Interviewer: This site mixes greasy side chains with charged ones, several of them arginines, so a binder has to cover nonpolar surface without stranding charges away from water. The target is an OmpR family DNA-binding response regulator from Propionibacteriales, possibly just one domain, and the binder is a nanobody.

Target: MAQVLVVEDEAKIGALLSSALEANGSGVTWCRDGRAALSAVNARAFDLALLDLGLPDVDGIEVCRLLKRRQPQCVVVVLTARRDEMDVIEGLSRGRTTT

Starting nanobody: DVQLVESGGGLVQPGGSLRLSCAASGDGFEDYTMGWYRQAPGKQRELVATIDPLGLTDYADSVKGRFTISRDNAKNTVYLQMNSLRPEDTAVYYCNAHLSFWNGEEKNYWGQGTLVTVSS

Folding the sequences together gives this model.
């Protein structure tokens, strides 16, 4: 089971991303700020990270740098705008529908 | 390995200020959570302040508003600015570098300490 880190402070978007990923068979850890993301990175290995740069406590670029150093095996996908997040949700839902 | 060397301790009057420095040697400074701890005679070592790899800080309630932790990753140095010093701040101050990994590995290093005395 793939382990996915979702770093997203907006509750509706974070819930939609988590639900779509879980429906596709992933284990999801959802963090709403950089402090939580650091704790998660220290506690678990991830295969994929979906990262919103607009975090309430730190610049998300710093979380990206941390992930690349601590877990070089983790693919990091940066979500720079709301449309990026919606495209990921739509893609996961579309994939589930066609299979 | 990481070696930590504290400096800047000394004797100061109540209400005064001191700035402690901790120079780190070795690679990977930016990945460590850096901290200051202190130990007064007859007491256990206690946390004073931390600053993590993201730059987020935490403080003991007893020093909040008076002390400021900062780091300069380019100089491999962490600082503690201590303002409005009180006699109860008298202690040996220790620098700490801590890093834990998801696989259970942990790295934890301590400096030798620098004495701060706050006395009339």
């Amino acid at each position: 089971m793939a382990q996915v880190l979702v770093v997203e402070d907006e509750a509706k978007i974070g819930a939609l991303l988590s639900s779509a990923l879980e429906a596709n068979g992933s284990g999801v850890t959802w963090c709403r700020d950089g402090r939580a993301a650091l704790s998660a990175v220290n506690a678990r290995a991830f295969d994929l990270a979906l990262l919103d740069l607009g975090l309430p406590d730190v610049d998300g670029i710093e979380v990206c740098r941390l992930l690349k150093r601590r877990q070089p095996q983790c693919v990091v996908v940066v979500l720079t705008a709301r449309r990026d997040e919606m495209d990921v949700i739509e893609g996961l839902s579309r994939g589930r529908t066609t299979t | 390995d990481v070696q930590l060397v504290e400096s800047g301790g000394g004797l100061v009057q109540p209400g005064g200020s001191l700035r402690l420095s901790c120079a780190a040697s070795g690679d990977g400074f930016e990945d460590y959570t850096m901290g200051w701890y202190r130990q007064a005679p007859g007491k256990q070592r206690e946390l004073v302040a931390t600053i993590d790899p993201l730059g987020l800080t935490d403080y003991a309630d007893s020093v909040k508003g008076r002390f400021t932790i900062s780091r300069d990753n380019a100089k491999n140095t962490v600082y503690l600015q201590m303002n409005s010093l009180r006699p109860e701040d008298t202690a040996v101050y220790y620098c700490n570098a801590h890093l834990s990994f998801w696989n259970g590995e942990e790295k934890n290093y301590w400096g030798q300490g620098t004495l701060v005395t706050v006395s009339s």

How are the variants judged?

Designer: Every structure and outcome here is computed, with predicted interfaces standing in for bench measurements. Each variant is made from the best design so far, the reference, and compared with it. Numbering runs sequentially along each chain, not by an antibody scheme.

Interviewer: What does W102Y, in CDR3, do?

Designer: It is predicted to bind better and becomes the reference. Like the tryptophan, Tyr102 makes a backbone-to-backbone hydrogen bond with target Asn42 and lies against Ala43, Arg44, Ala45 and Gln71. Binder Asp31 loses its packing against target Arg69. The smaller ring may fit more easily, but the contacts don't explain the gain.

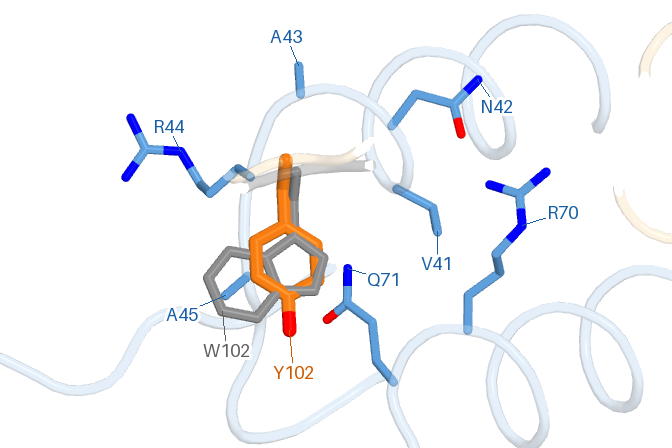
W102Y beside target Asn42 to Ala45 and Gln71, with the old side chain gray, the new one orange and target residues blue. Throughout, dashed lines are the polar contacts of just the one model drawn; only those that persist from model to model count as bonds in the text.

Interviewer: And D52N in CDR2 with F101T in CDR3?

Designer: The pair comes out ahead in the prediction, and both are kept. Asn52 rests on target Leu38 as the aspartate did. Thr101 grazes target Asn42, like the phenylalanine, and also Arg70, while binder Leu56 loses its packing with target Val58. A neutral amide may suit a leucine neighbor better than a charge does, though either change could be responsible.

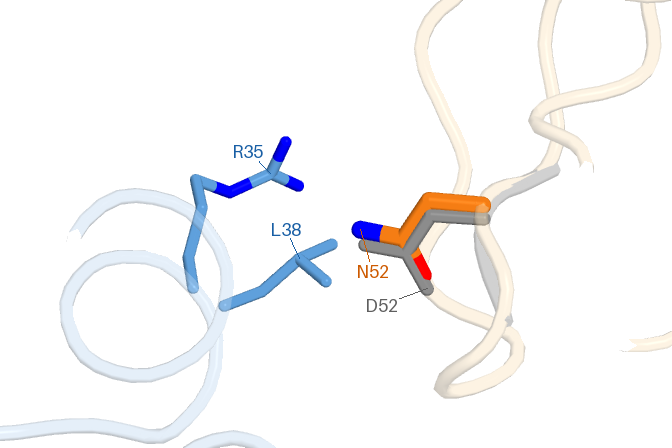
D52N with target Arg35 and Leu38.

Interviewer: What about E30I in CDR1 with S100D in CDR3?

Designer: The calculation favors this variant, making it the reference. Ile30 still leans on target Arg69 but gives up the glutamate's salt bridge. Ser100 skimmed target Asn42 and Arg70, whereas Asp100 skims only Asn42. Binder Thr101 now settles against that asparagine, and Tyr102 loses its packing with target Gln71, so CDR3 may be sitting a little differently.

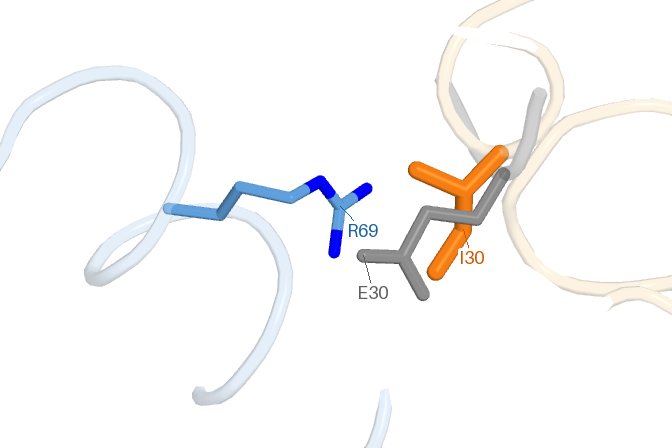
E30I with target Arg69.

Interviewer: How does L56Y fare in CDR2?

Designer: It scores far below the reference. Leu56 lies against target Arg35 and Asp57, and with tyrosine there, the nanobody cannot be placed reliably. The ring may be too bulky or rigid for that spot.

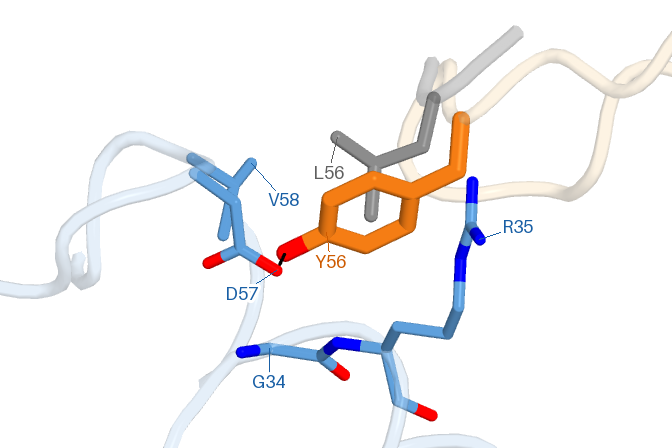
L56Y with target Gly34, Arg35, Asp57 and Val58.

Interviewer: And D31Y, in CDR1?

Designer: It is expected to be a much weaker binder. In the reference, Asp31 forms salt bridges with target Arg69 and Arg70, and also meets Arg70 through packing and a backbone hydrogen bond. The variant yields no trustworthy complex, plausibly because tyrosine cannot balance those positive charges.

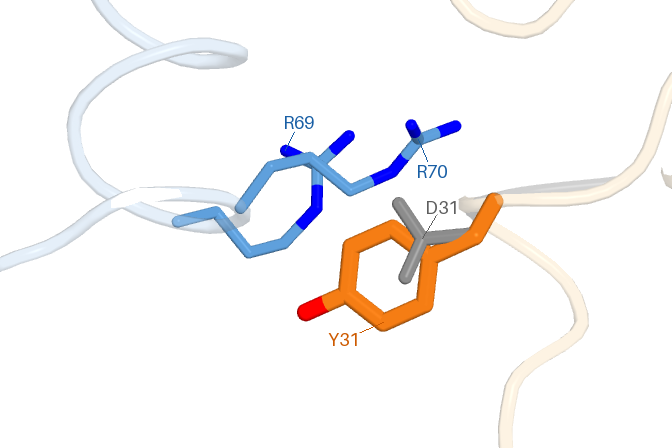
D31Y laid onto the earlier design's pose, with target Arg69 and Arg70.

Interviewer: What happens with D100T and Y102L, both in CDR3?

Designer: They come out far behind in the prediction. Thr100 brushes target Asn42 just as Asp100 does. Leu102 still touches target Asn42, Ala43 and Arg44, but loses Ala45 and the backbone hydrogen bond, and binder Thr101 no longer packs against Asn42. That suggests a loosened loop, without separating the two changes.

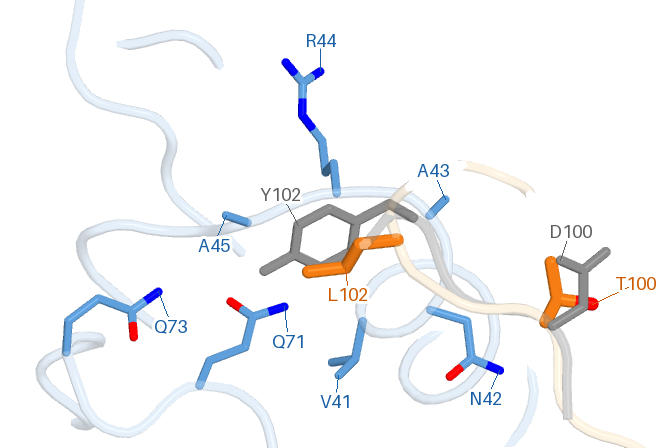
Y102L and D100T with target Val41 to Ala45 and Gln71.

Interviewer: And L54M together with L56Y?

Designer: The calculation strongly disfavors them and finds no dependable binding arrangement. Binder Leu54 normally nestles among target Gly34, Val58, Glu62, Val63 and Leu66, a largely nonpolar patch suited to leucine. Since L56Y alone is already very costly, this says little about methionine.

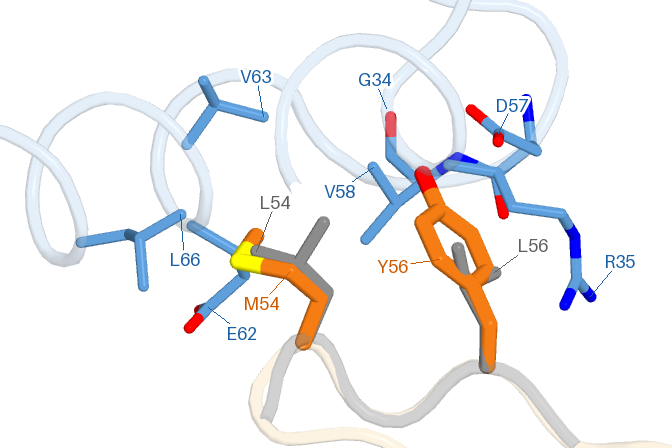
L54M and L56Y laid onto the earlier design's pose, with target Arg35, Val58, Val63 and Leu66.

Interviewer: What about D31S with Y102F?

Designer: That variant is predicted to bind far worse, and its position on the target is uncertain. Serine lacks the charge that pairs with target Arg69 and Arg70, while phenylalanine keeps the ring but drops the hydroxyl. The missing charge is a reasonable suspect, but neither change is isolated.

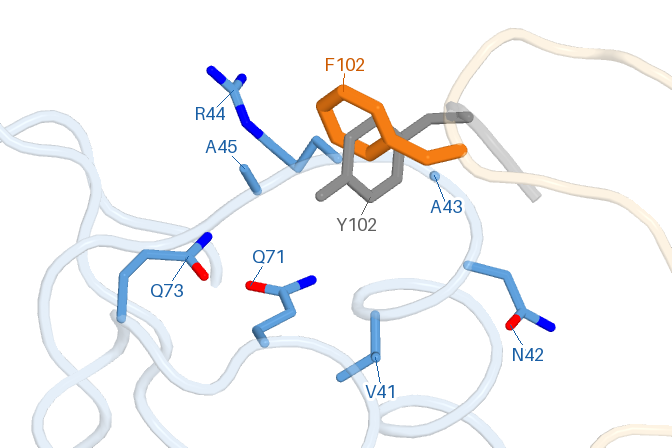
Y102F laid onto the earlier design's pose, with target Val41 to Ala45.

Interviewer: I30E puts back the starting residue. What follows?

Designer: It scores about level with the reference, so Ile30 stays. Both residues lie against target Arg69, and glutamate restores the salt bridge to no evident benefit, perhaps because water competes for those charges. By inference, the earlier gain from E30I with S100D owes more to Asp100.

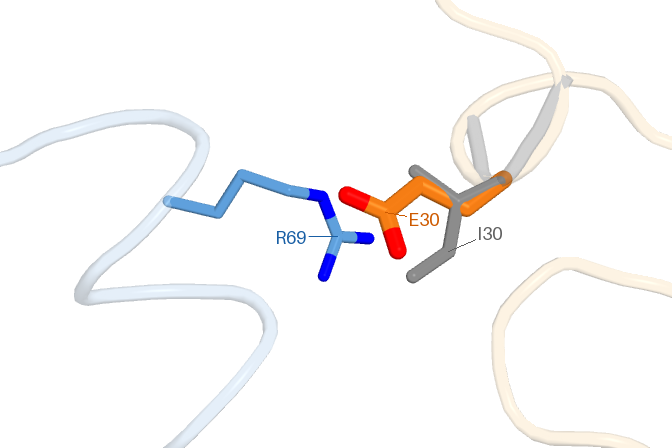
I30E with target Arg69.

Interviewer: How about D31L with Y102S?

Designer: This pair scores far below the reference, with no convincing complex. Leucine cannot form Asp31's salt bridges to the target arginines, and serine offers little surface to cover target Asn42 through Ala45. Either loss, or both, could account for it.

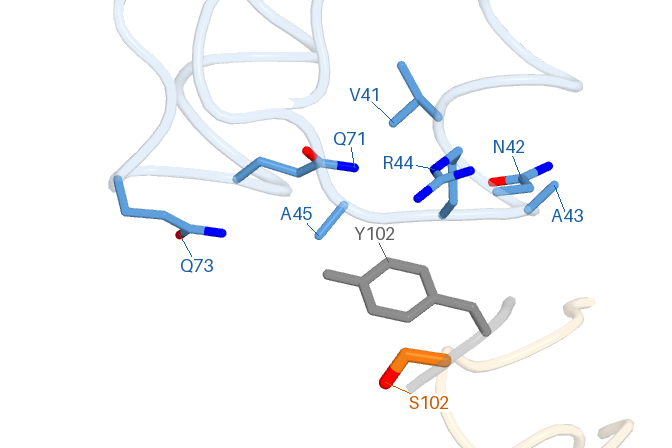
Y102S laid onto the earlier design's pose, with target Val41 to Ala45.

Interviewer: And I30R with L56K?

Designer: A much weaker binder is expected, and no reliable placement emerges. The changes put positive charges where the reference meets target Arg69 and Arg35, respectively. Repulsion is plausible, although losing Leu56 may be enough by itself.

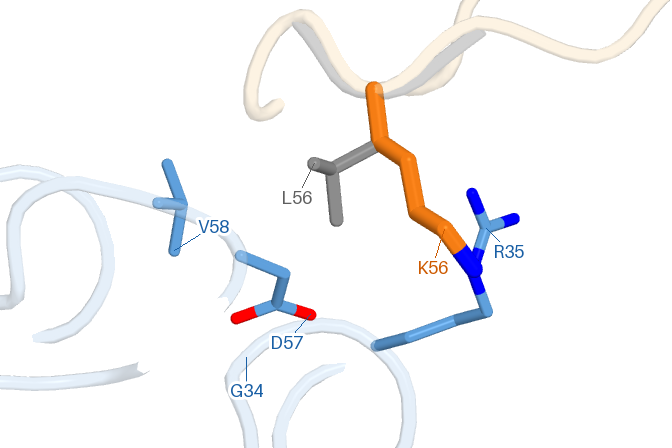
L56K laid onto the earlier design's pose, with target Arg35 and Asp57.

Interviewer: What do L56S and Y102D do together?

Designer: They are heavily disfavored by the calculation, which leaves the binding geometry unresolved. Small polar side chains replace the leucine beside target Arg35 and the ring along target Asn42 to Ala45, probably stripping packing from two loops at once.

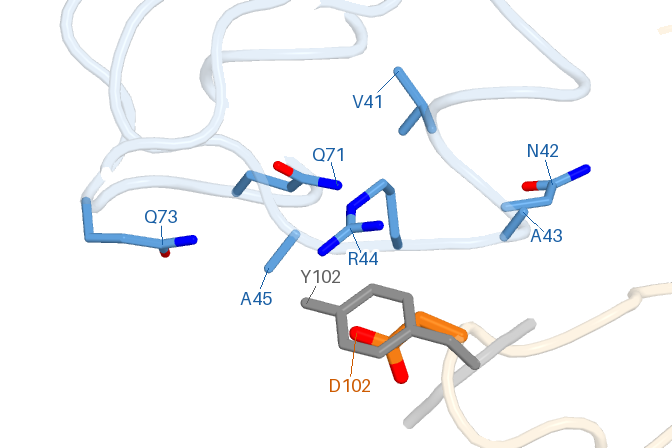
Y102D with target Val41 to Ala45 and Gln71.

Interviewer: And T57I, in CDR2?

Designer: It comes out roughly even in the prediction, and Thr57 is retained. The threonine has a backbone hydrogen bond to target Arg35, while isoleucine makes only glancing contact there. Neither that bond nor the threonine side chain seems decisive.

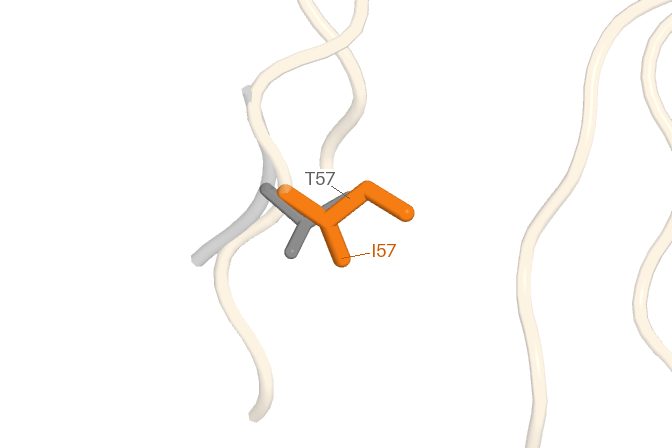
T57I, with no target residue close enough to be drawn.

Interviewer: What does Y102I do alone?

Designer: It is predicted to bind much worse. Ile102 keeps target Arg44 and Ala45, but loses the packing with Asn42 and Ala43 and the backbone hydrogen bond. Binder Thr101 also loses its packing with target Asn42. Tryptophan and tyrosine both support that bond, so a broad aromatic side chain may hold the backbone in position.

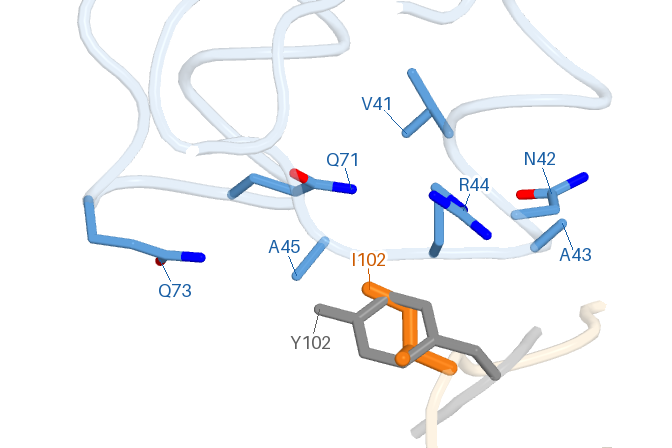
Y102I with target Val41 to Ala45 and Gln71.

Interviewer: What about N52L with T101D?

Designer: The variant falls far behind in the prediction. Leu52 touches target Leu38 as the asparagine does, but Asp101 only grazes target Asn42, where threonine sits snugly. Binder Asp31 loses its salt bridge to target Arg70. New packing, of Asp31 with target Arg69 and Tyr102 with target Gln71, apparently fails to compensate. The cost can't be assigned to either change.

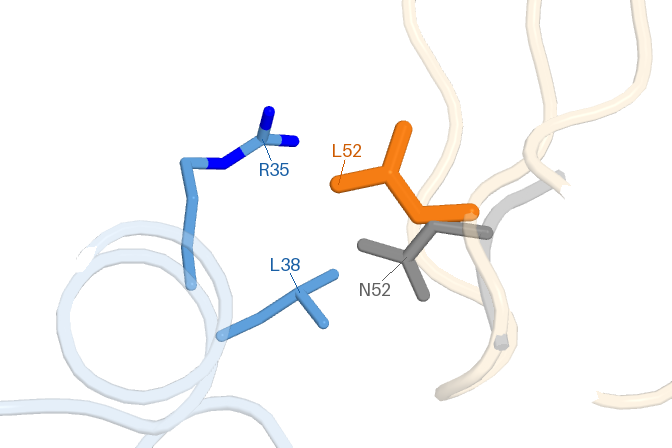
N52L with target Arg35 and Leu38.

Interviewer: And L56S by itself?

Designer: It scores far below the reference. Serine gains a hydrogen bond to target Arg35 but gives up leucine's packing around Arg35 and Asp57. With tyrosine also disfavored here, the position seems to need a medium-sized nonpolar side chain.

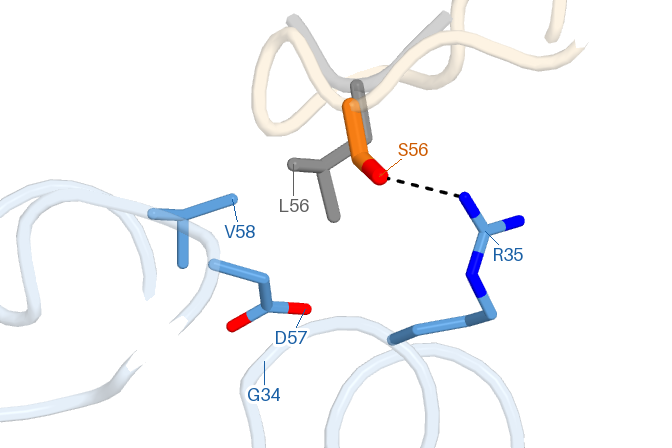
L56S with target Gly34, Arg35, Asp57 and Val58.

Interviewer: Which design stands best overall?

Designer: The one carrying E30I, D52N, S100D, F101T and W102Y. It is predicted to bind far better than the start, with a confidently modelled interface.

Its sequence: DVQLVESGGGLVQPGGSLRLSCAASGDGFIDYTMGWYRQAPGKQRELVATINPLGLTDYADSVKGRFTISRDNAKNTVYLQMNSLRPEDTAVYYCNAHLDTYNGEEKNYWGQGTLVTVSS

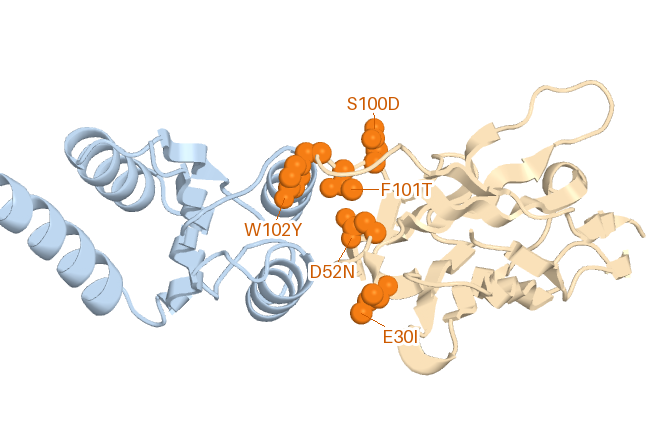
The whole final complex, with the target pale blue, the binder pale orange and side chains that differ from the start as orange spheres.

Interviewer: So what does this target want from a binder?

Designer: The predictions favor aspartate at binder position 31, facing target Arg69 and Arg70, leucine at 56 against target Arg35, and tyrosine at 102, its backbone bonded to target Asn42. Binder Asn52 and Thr101 are favored as a pair, and Asp100 by inference. Binder Leu54 on the nonpolar patch and Asp58, salt-bridged to target Arg35, also carry the modelled interface, though neither is varied alone.

Binder position 30 accepts isoleucine or glutamate, and 57 threonine or isoleucine. The predictions argue against removing the acid at 31, putting nonaromatic residues at 102, or replacing Leu56 with something bulky or polar, and more tentatively against positive charges facing the target's arginines.